# Designing a minibinder for a bacterial Peptidase M15A domain protein

The surface this binder covers is made of a helix, the strands beside it and the loops near the end of the target's chain. The target is a bacterial Peptidase M15A C-terminal domain-containing protein, and a 64-residue minibinder meets it with its first and third helices.

Target sequence: MDDWEYFTDEELYCPCCDGGEMKAAFMVRLVELRKALDFPFPISSGFRCKQHNANIGGVKNSYHLLGRAVDITLTHDQAYQVVAKAKEFGFFGVGVSQKGQNRFVHLDNRTQSAVTFFSY

Starting binder: MFFSEEEIEELMNRLFDQMVEAVERGDREALKEAYEEMISVVGDDYDKDEMRELYEFFLDMMNG

The two are predicted to dock like this:
């Protein structure tokens, strides 16, 4: 398991099995984005095993199952900054939660040439 | 008028960048125009409700 700058194995691993692996290509770009924006990216969800993903209501084909997605707890202003720069760093799957008290941004590196944006 | 999938994706990327630029300069009319063009060029394969959500997300940043 590679040691990623700014991120701990604890926040990146599946909480139910303490296992999983984030894809290196994904994490390199996430670290680059974190450096560019220069504010903390608290990870609320990284890799998810199938059981955990199902237990929390995640979609069957979630990029979290592949180690190619993260959910980041961000303020409203931080969420905008991440969304605005996401595709520059290869994140073409971008989700936001703006309607409640649990604000987060989802990023994944799905293979596309245009951003897929979704709101929870 | 017919656009290839590649042409639509390239245009969508350009319009996304225009929306970001509009937010950065506080230009609500430019933001709305980019959104409306985005809606006008996509076919049934694109989720227009999600495009509206993106527009509303950017607009809310300008209201703050």
């Amino acid at each position: 398991m590679d040691d990623w700058e700014y991120f701990t194995d604890e926040e990146l691993y599946c909480p139910c099995c303490d296992g999983g692996e984030m894809k290196a290509a994904f994490m390199v770009r996430l670290v680059e984005l974190r450096k560019a924006l220069d504010f903390p990216f608290p990870i609320s969800s990284g890799f998810r095993c199938k059981q955990h993903n199902a237990n929390i209501g995640g979609v069957k084909n979630s990029y979290h199952l592949l180690g190619r997605a993260v959910d980041i707890t961000l303020t409203h202003d931080q969420a905008y900054q991440v969304v605005a720069k996401a595709k520059e760093f290869g994140f073409f799957g971008v989700g936001v939660s703006q309607k409640g008290q649990n604000r987060f941004v989802h990023l994944d590196n799905r293979t596309q040439s245009a951003v897929t944006f979704f709101s929870y | 008028m017919f656009f290839s999938e590649e042409e639509i994706e390239e245009l969508m990327n350009r319009l996304f960048d225009q929306m970001v630029e509009a937010v950065e300069r506080g230009d609500r009319e430019a933001l709305k125009e980019a959104y409306e063009e985005m809606i006008s060029v996509v076919g049934d394969d694109y989720d227009k409700d999600e495009m509206r959500e993106l527009y509303e997300f950017f607009l809310d940043m300008m209201n703050g």

Nothing here has been tested at the bench: structures and effects on binding are all computed. Each design mutates the running best, initially the starting binder, and is compared with it.

## Helix 3 and the middle of helix 1

Q: What happens when E53V and L54V put two valines into helix 3?

A: Predicted affinity falls sharply. Before mutation, Glu53 forms a salt bridge with the target's Lys99, and Leu54 rests on its Phe117. Afterwards the binder cannot be placed reliably. Valine is short and branches next to the backbone, so it may cost both reach and helix stability.

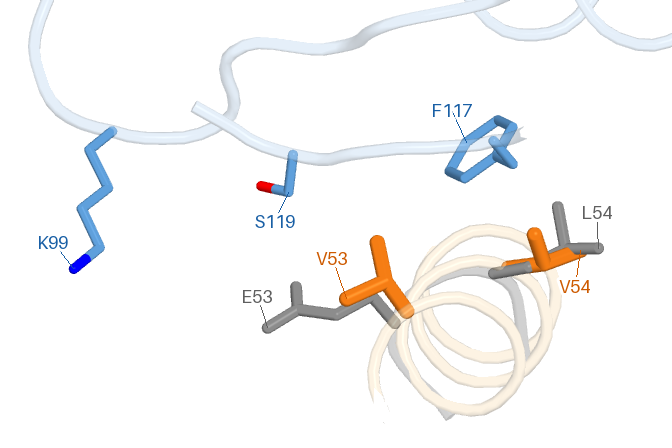
E53V and L54V near target Lys99, Phe117 and Ser119, with old side chains gray, new ones orange and target residues blue. In every panel, a dashed line is a polar contact in that particular model; the text counts only contacts that most of the models share.

Q: How do E53G, F58M and D60E fare together?

A: The design is predicted to bind worse. Glu60 gains a salt bridge to the target's Arg103, but Gly53 trades the Lys99 bridge for a backbone hydrogen bond to target Gln98. Met58 leaves the target's Tyr80 and Val83, where Phe58 sat. The losses seem to outweigh the gain.

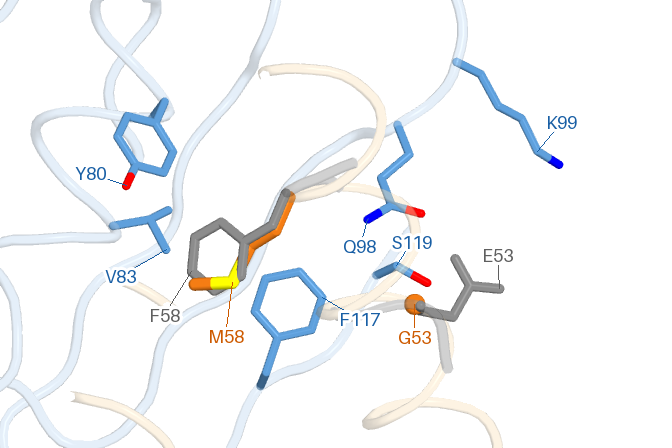
E53G and F58M with target Tyr80, Val83, Gln98 and Lys99.

Q: What about F16Y in helix 1, paired with M61L?

A: The predicted effect is strongly negative, and the binder's position becomes uncertain. Phe16 originally lies against the target's Val83, Lys87 and Val115, and Met61 against its His76 and Tyr80. A hydroxyl may be awkward in that largely nonpolar setting, but either mutation could be responsible.

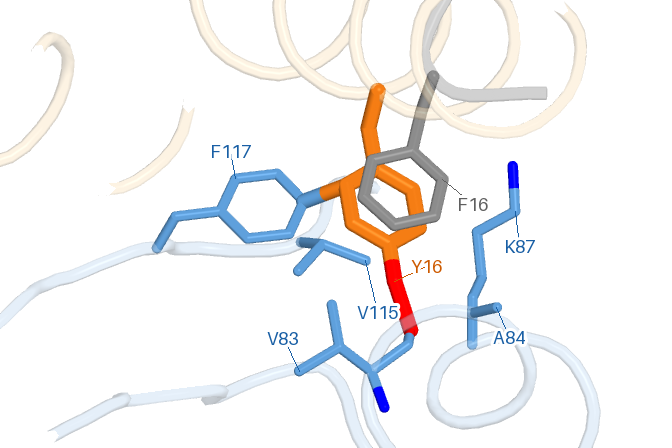
F16Y with target Val83, Lys87 and Val115.

Q: What follows from E53D and M61H?

A: This design comes out ahead in the prediction and becomes the running best. Asp53 gives up the bridge to target Lys99 and lies against Phe117 and Ser119. His61 keeps methionine's contact with target Tyr80 and exchanges His76 for Asp77. A polar ring plausibly suits an aromatic and an acidic neighbour, though the credit is shared.

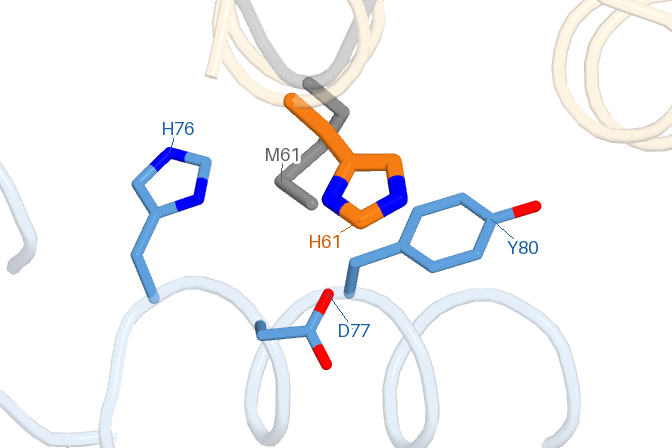
M61H with target His76, Asp77 and Tyr80.

## The rim and the central patch

Q: Does E9D, in helix 1, make a difference?

A: Predicted affinity holds level, so the running best stays. The shorter acid still touches the target's Ala114, but binder positions 9 and 13 both lose hydrogen bonds to its Ser113. Those bonds appear to add little.

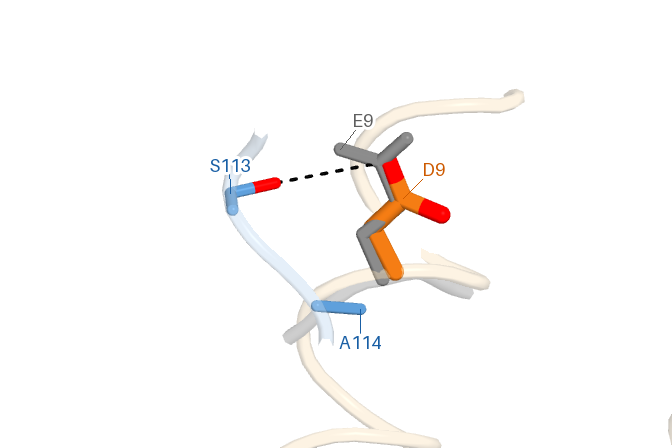
E9D with target Ser113 and Ala114.

Q: And M1S, F57L and D60E in one design?

A: The prediction is essentially unchanged, and none is kept. Leu57 holds the target's Tyr80 and Val83 and adds His76, but lets go of Ala79, Val96 and Phe117. Glu60 settles against that same histidine, while position 1 stays off the interface. Gains and losses may cancel.

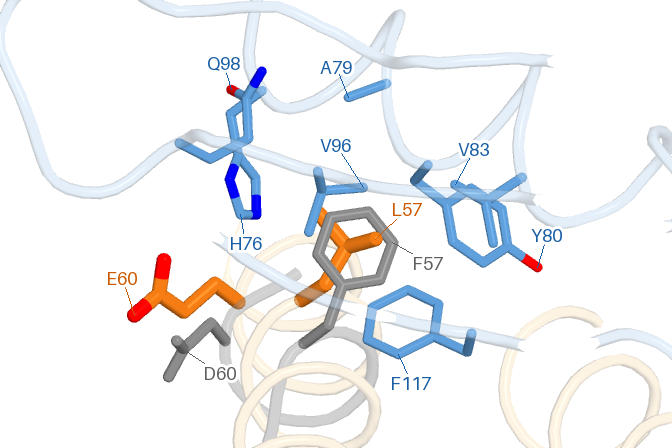
F57L and D60E with target His76, Tyr80, Val83 and Phe117.

Q: Where do E24M and F57Y leave us?

A: Far behind in the prediction. Methionine cannot replace Glu24's hydrogen bond to the target's Tyr80 and only grazes the ring. Tyr57 keeps most of phenylalanine's contacts and adds a hydrogen bond to that residue's backbone. Losing Glu24 is a plausible cause, though it is not isolated.

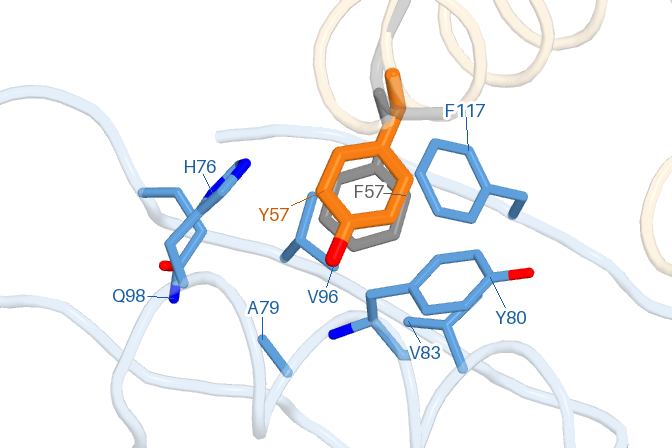
F57Y with target Tyr80, Val83, Val96 and Phe117.

Q: What do E9L, E50R and F58M do?

A: The predicted effect is neutral, and we keep the running best. Leu9 retains the target's Ala114 without the bond to Ser113. Arg50 merely brushes target Thr116 and Phe117, where Glu50 made close contact, and Met58 keeps Tyr80 but not Val83. The contacts do not explain why these losses cost so little.

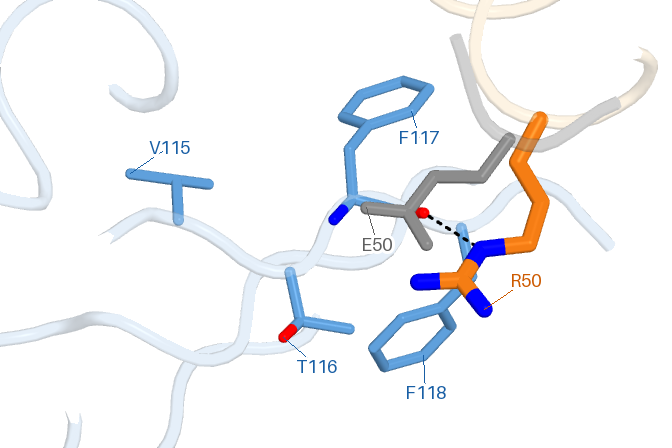
E50R with target Thr116, Phe117 and Phe118.

Q: How does the combination of N13D, D60E and H61F compare?

A: It draws level in the prediction and is set aside. Asp13 turns a hydrogen bond with the target's Lys87 into a salt bridge, but loses the bond to Ser113. Glu60 hardly engages, and Phe61 covers target Asp77 and Tyr80 as histidine did. Perhaps a ring matters more there than its polarity.

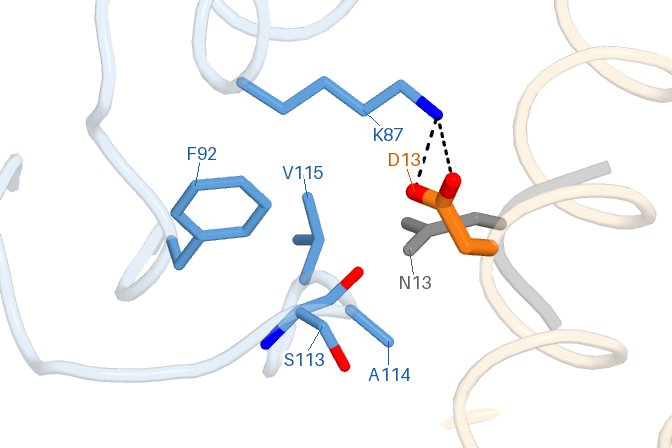
N13D with target Lys87, Ser113 and Ala114.

Q: What if F57Y comes with E50N?

A: Predicted affinity stays about the same, so neither is adopted. Tyr57 again bonds to the backbone of target Tyr80, while Asn50 keeps only a contact with target Phe117. Tyrosine can evidently be accommodated, which casts more suspicion on E24M in the earlier pair.

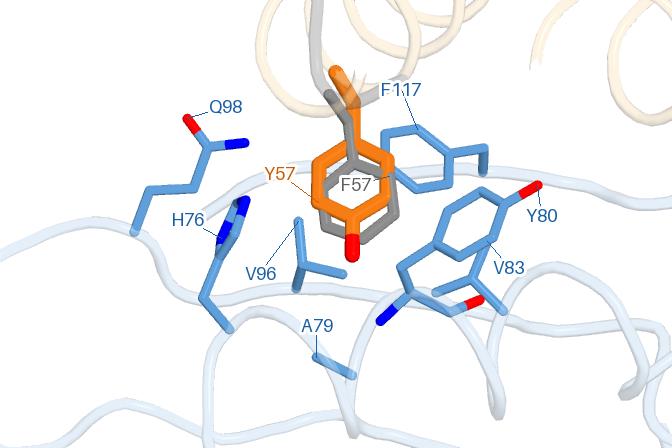
F57Y with target Tyr80, Val83, Val96 and Gln98.

## The target's strands and the face of its helix

Q: What is the effect of M1S with E50G?

A: The design is predicted to bind better and is the new running best. Ser1, like methionine, has no lasting contact. Gly50 gives up the target's Thr116 and a hydrogen bond to the backbone of Phe117, which it now just skims. These contacts do not account for the gain.

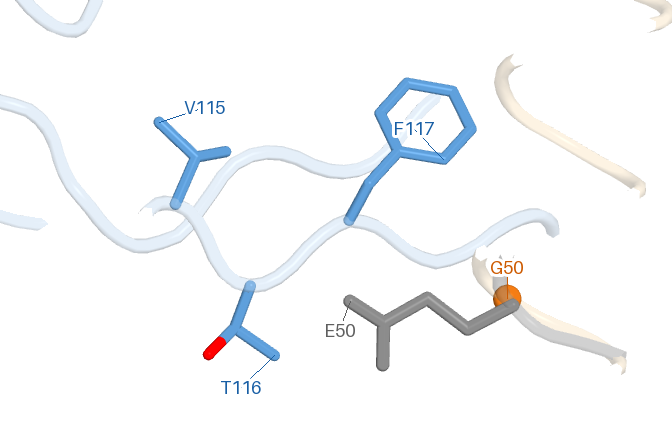
E50G with target Val115, Thr116 and Phe117.

Q: What comes of E9L and F57I?

A: Predicted affinity drops steeply. Leu9 exchanges a hydrogen bond to target Ser113 for contact with Ala114. Ile57 reaches the target's Gln98 but loses His76, Val83 and Phe117. Since E9L appeared in a neutral design, isoleucine's shape is the likelier problem.

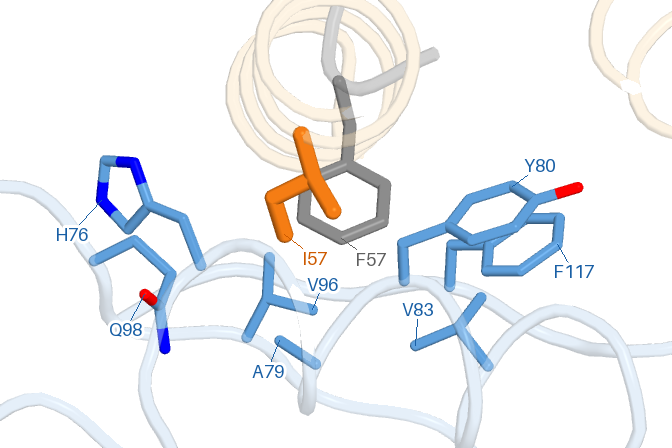
F57I with target His76, Tyr80, Val83 and Phe117.

Q: And F57L by itself?

A: The predicted effect is positive, and this becomes the running best. Leu57 keeps the target's His76, Ala79, Tyr80, Val83 and Val96, releasing only Phe117. The binder's Met12 now touches that ring, and its Phe16 reaches target Ala84. The smaller side chain may let helix 1 settle closer. The same mutation sat in a neutral design earlier, so context seems to matter.

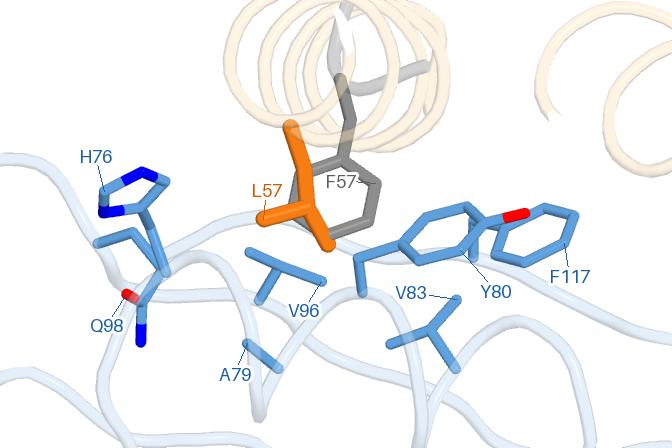
F57L with target Ala79, Tyr80, Val83 and Val96.

Q: What happens with smaller residues from F16S and L57V?

A: The design is predicted to bind much worse. Ser16 hydrogen-bonds to the target's Lys87 but abandons Val83, Ala84 and Val115. Val57 loses target His76, Val83 and Val96. A new polar contact probably cannot repay so much uncovered nonpolar surface.

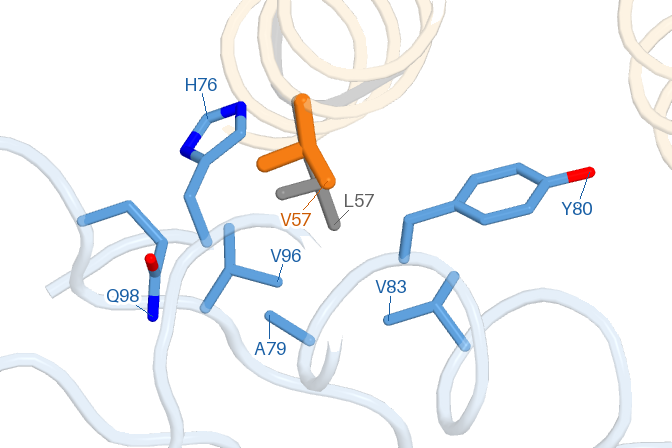
L57V with target His76, Tyr80, Val83 and Val96.

## The binder's loops and the end of helix 3

Q: How do E9M, V20Y and D47N turn out?

A: They come out well behind in the prediction. Met9 touches target Gln112 and Ala114 but cannot keep the bond to Ser113. Tyr20 extends from target Ala84 onto Tyr80, possibly crowding the interface. In the loop, Asn47 loses aspartate's hydrogen bonds to target Ser119. The blame cannot be divided.

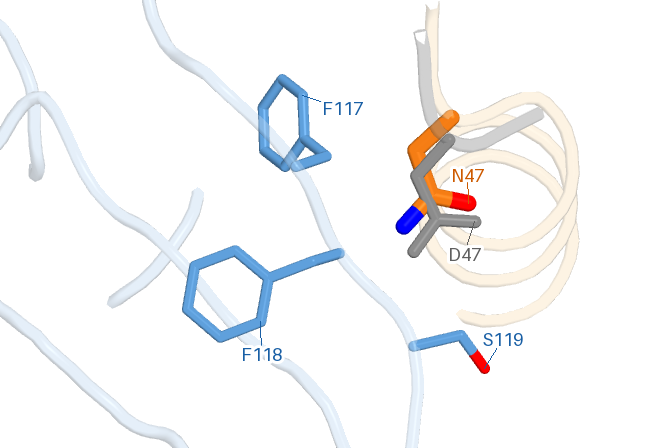
D47N with target Phe117, Phe118 and Ser119.

Q: What does F58I do alone?

A: Predicted affinity falls. Ile58 keeps the target's Tyr80 but loses Val83, as does the binder's neighbouring Leu57. Phenylalanine's reach probably helps hold this patch together.

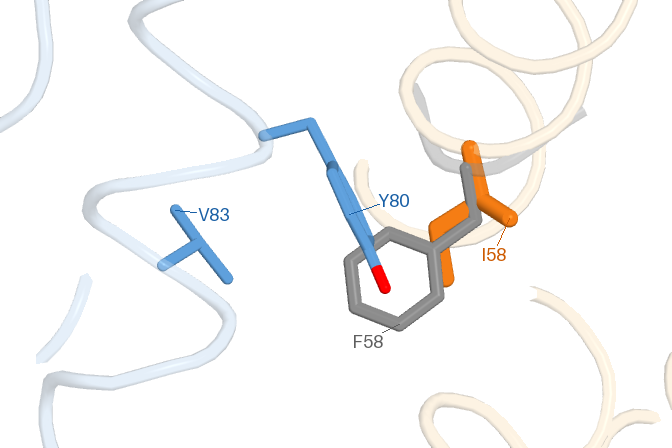
F58I with target Tyr80 and Val83.

Q: What about D45Y, D60E and G64S?

A: Predicted affinity rises, giving a new running best. Glu60, longer than aspartate, lies against the target's His76 and forms a salt bridge with Arg103. Ser64 adds hydrogen bonds to target His76 and Asp77, where glycine had no stable contact. Tyr45 stays off the target. The polar contacts may explain the gain, but earlier designs with D60E did not advance, so it cannot claim sole credit.

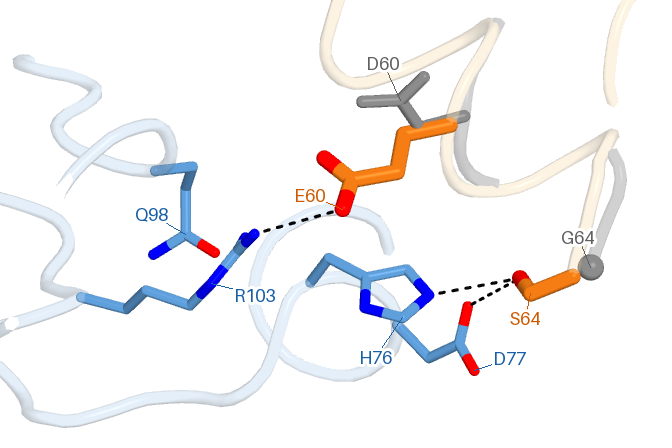
D60E and G64S with target His76, Asp77 and Arg103.

Q: What is the result of L54A with F58H?

A: The predicted effect is heavily negative. Ala54 still touches the target's Phe117, though with less side chain to offer. His58 keeps target Tyr80 but loses Val83, which the binder's Phe16 also releases. Both mutations plausibly weaken the nonpolar centre.

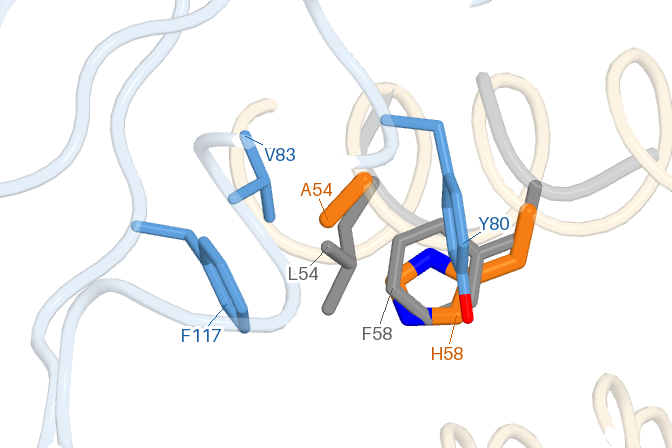
L54A and F58H with target Tyr80, Val83 and Phe117.

## What this target wants

The best design overall carries M1S, D45Y, E50G, E53D, F57L, D60E, M61H and G64S. It is predicted to bind far better than the start, with a confidently modelled interface.

Final binder: SFFSEEEIEELMNRLFDQMVEAVERGDREALKEAYEEMISVVGDYYDKDGMRDLYELFLEHMNS

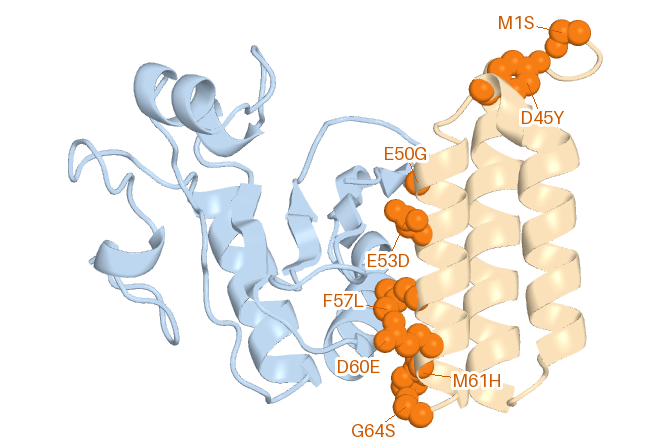
The final complex, with the target pale blue, the binder pale orange and the mutated side chains as orange spheres.

The predictions favor a nonpolar centre over the target's Tyr80, Val83, Val96 and Phe117, supplied by the binder's Phe16, Leu54, Leu57 and Phe58. Leucine at 57 and phenylalanine at 58 have the most direct support, from single mutations.

Around that centre, they favor polar partners. The binder's Asp17 pairs with target Lys87, Glu24 with Tyr80, Asp53 and Glu56 with Lys99, and Glu60 with Arg103. Binder His61 and Ser64 serve the target's His76 and Asp77 corner. Binder positions 9 and 50 look more forgiving.

The predictions argue against valine or isoleucine at binder positions 54, 57 and 58, and against replacing Phe16 or Glu24, although most of that evidence comes from combined mutations. An extra hydrogen bond or salt bridge is not expected to help much if it costs the central packing.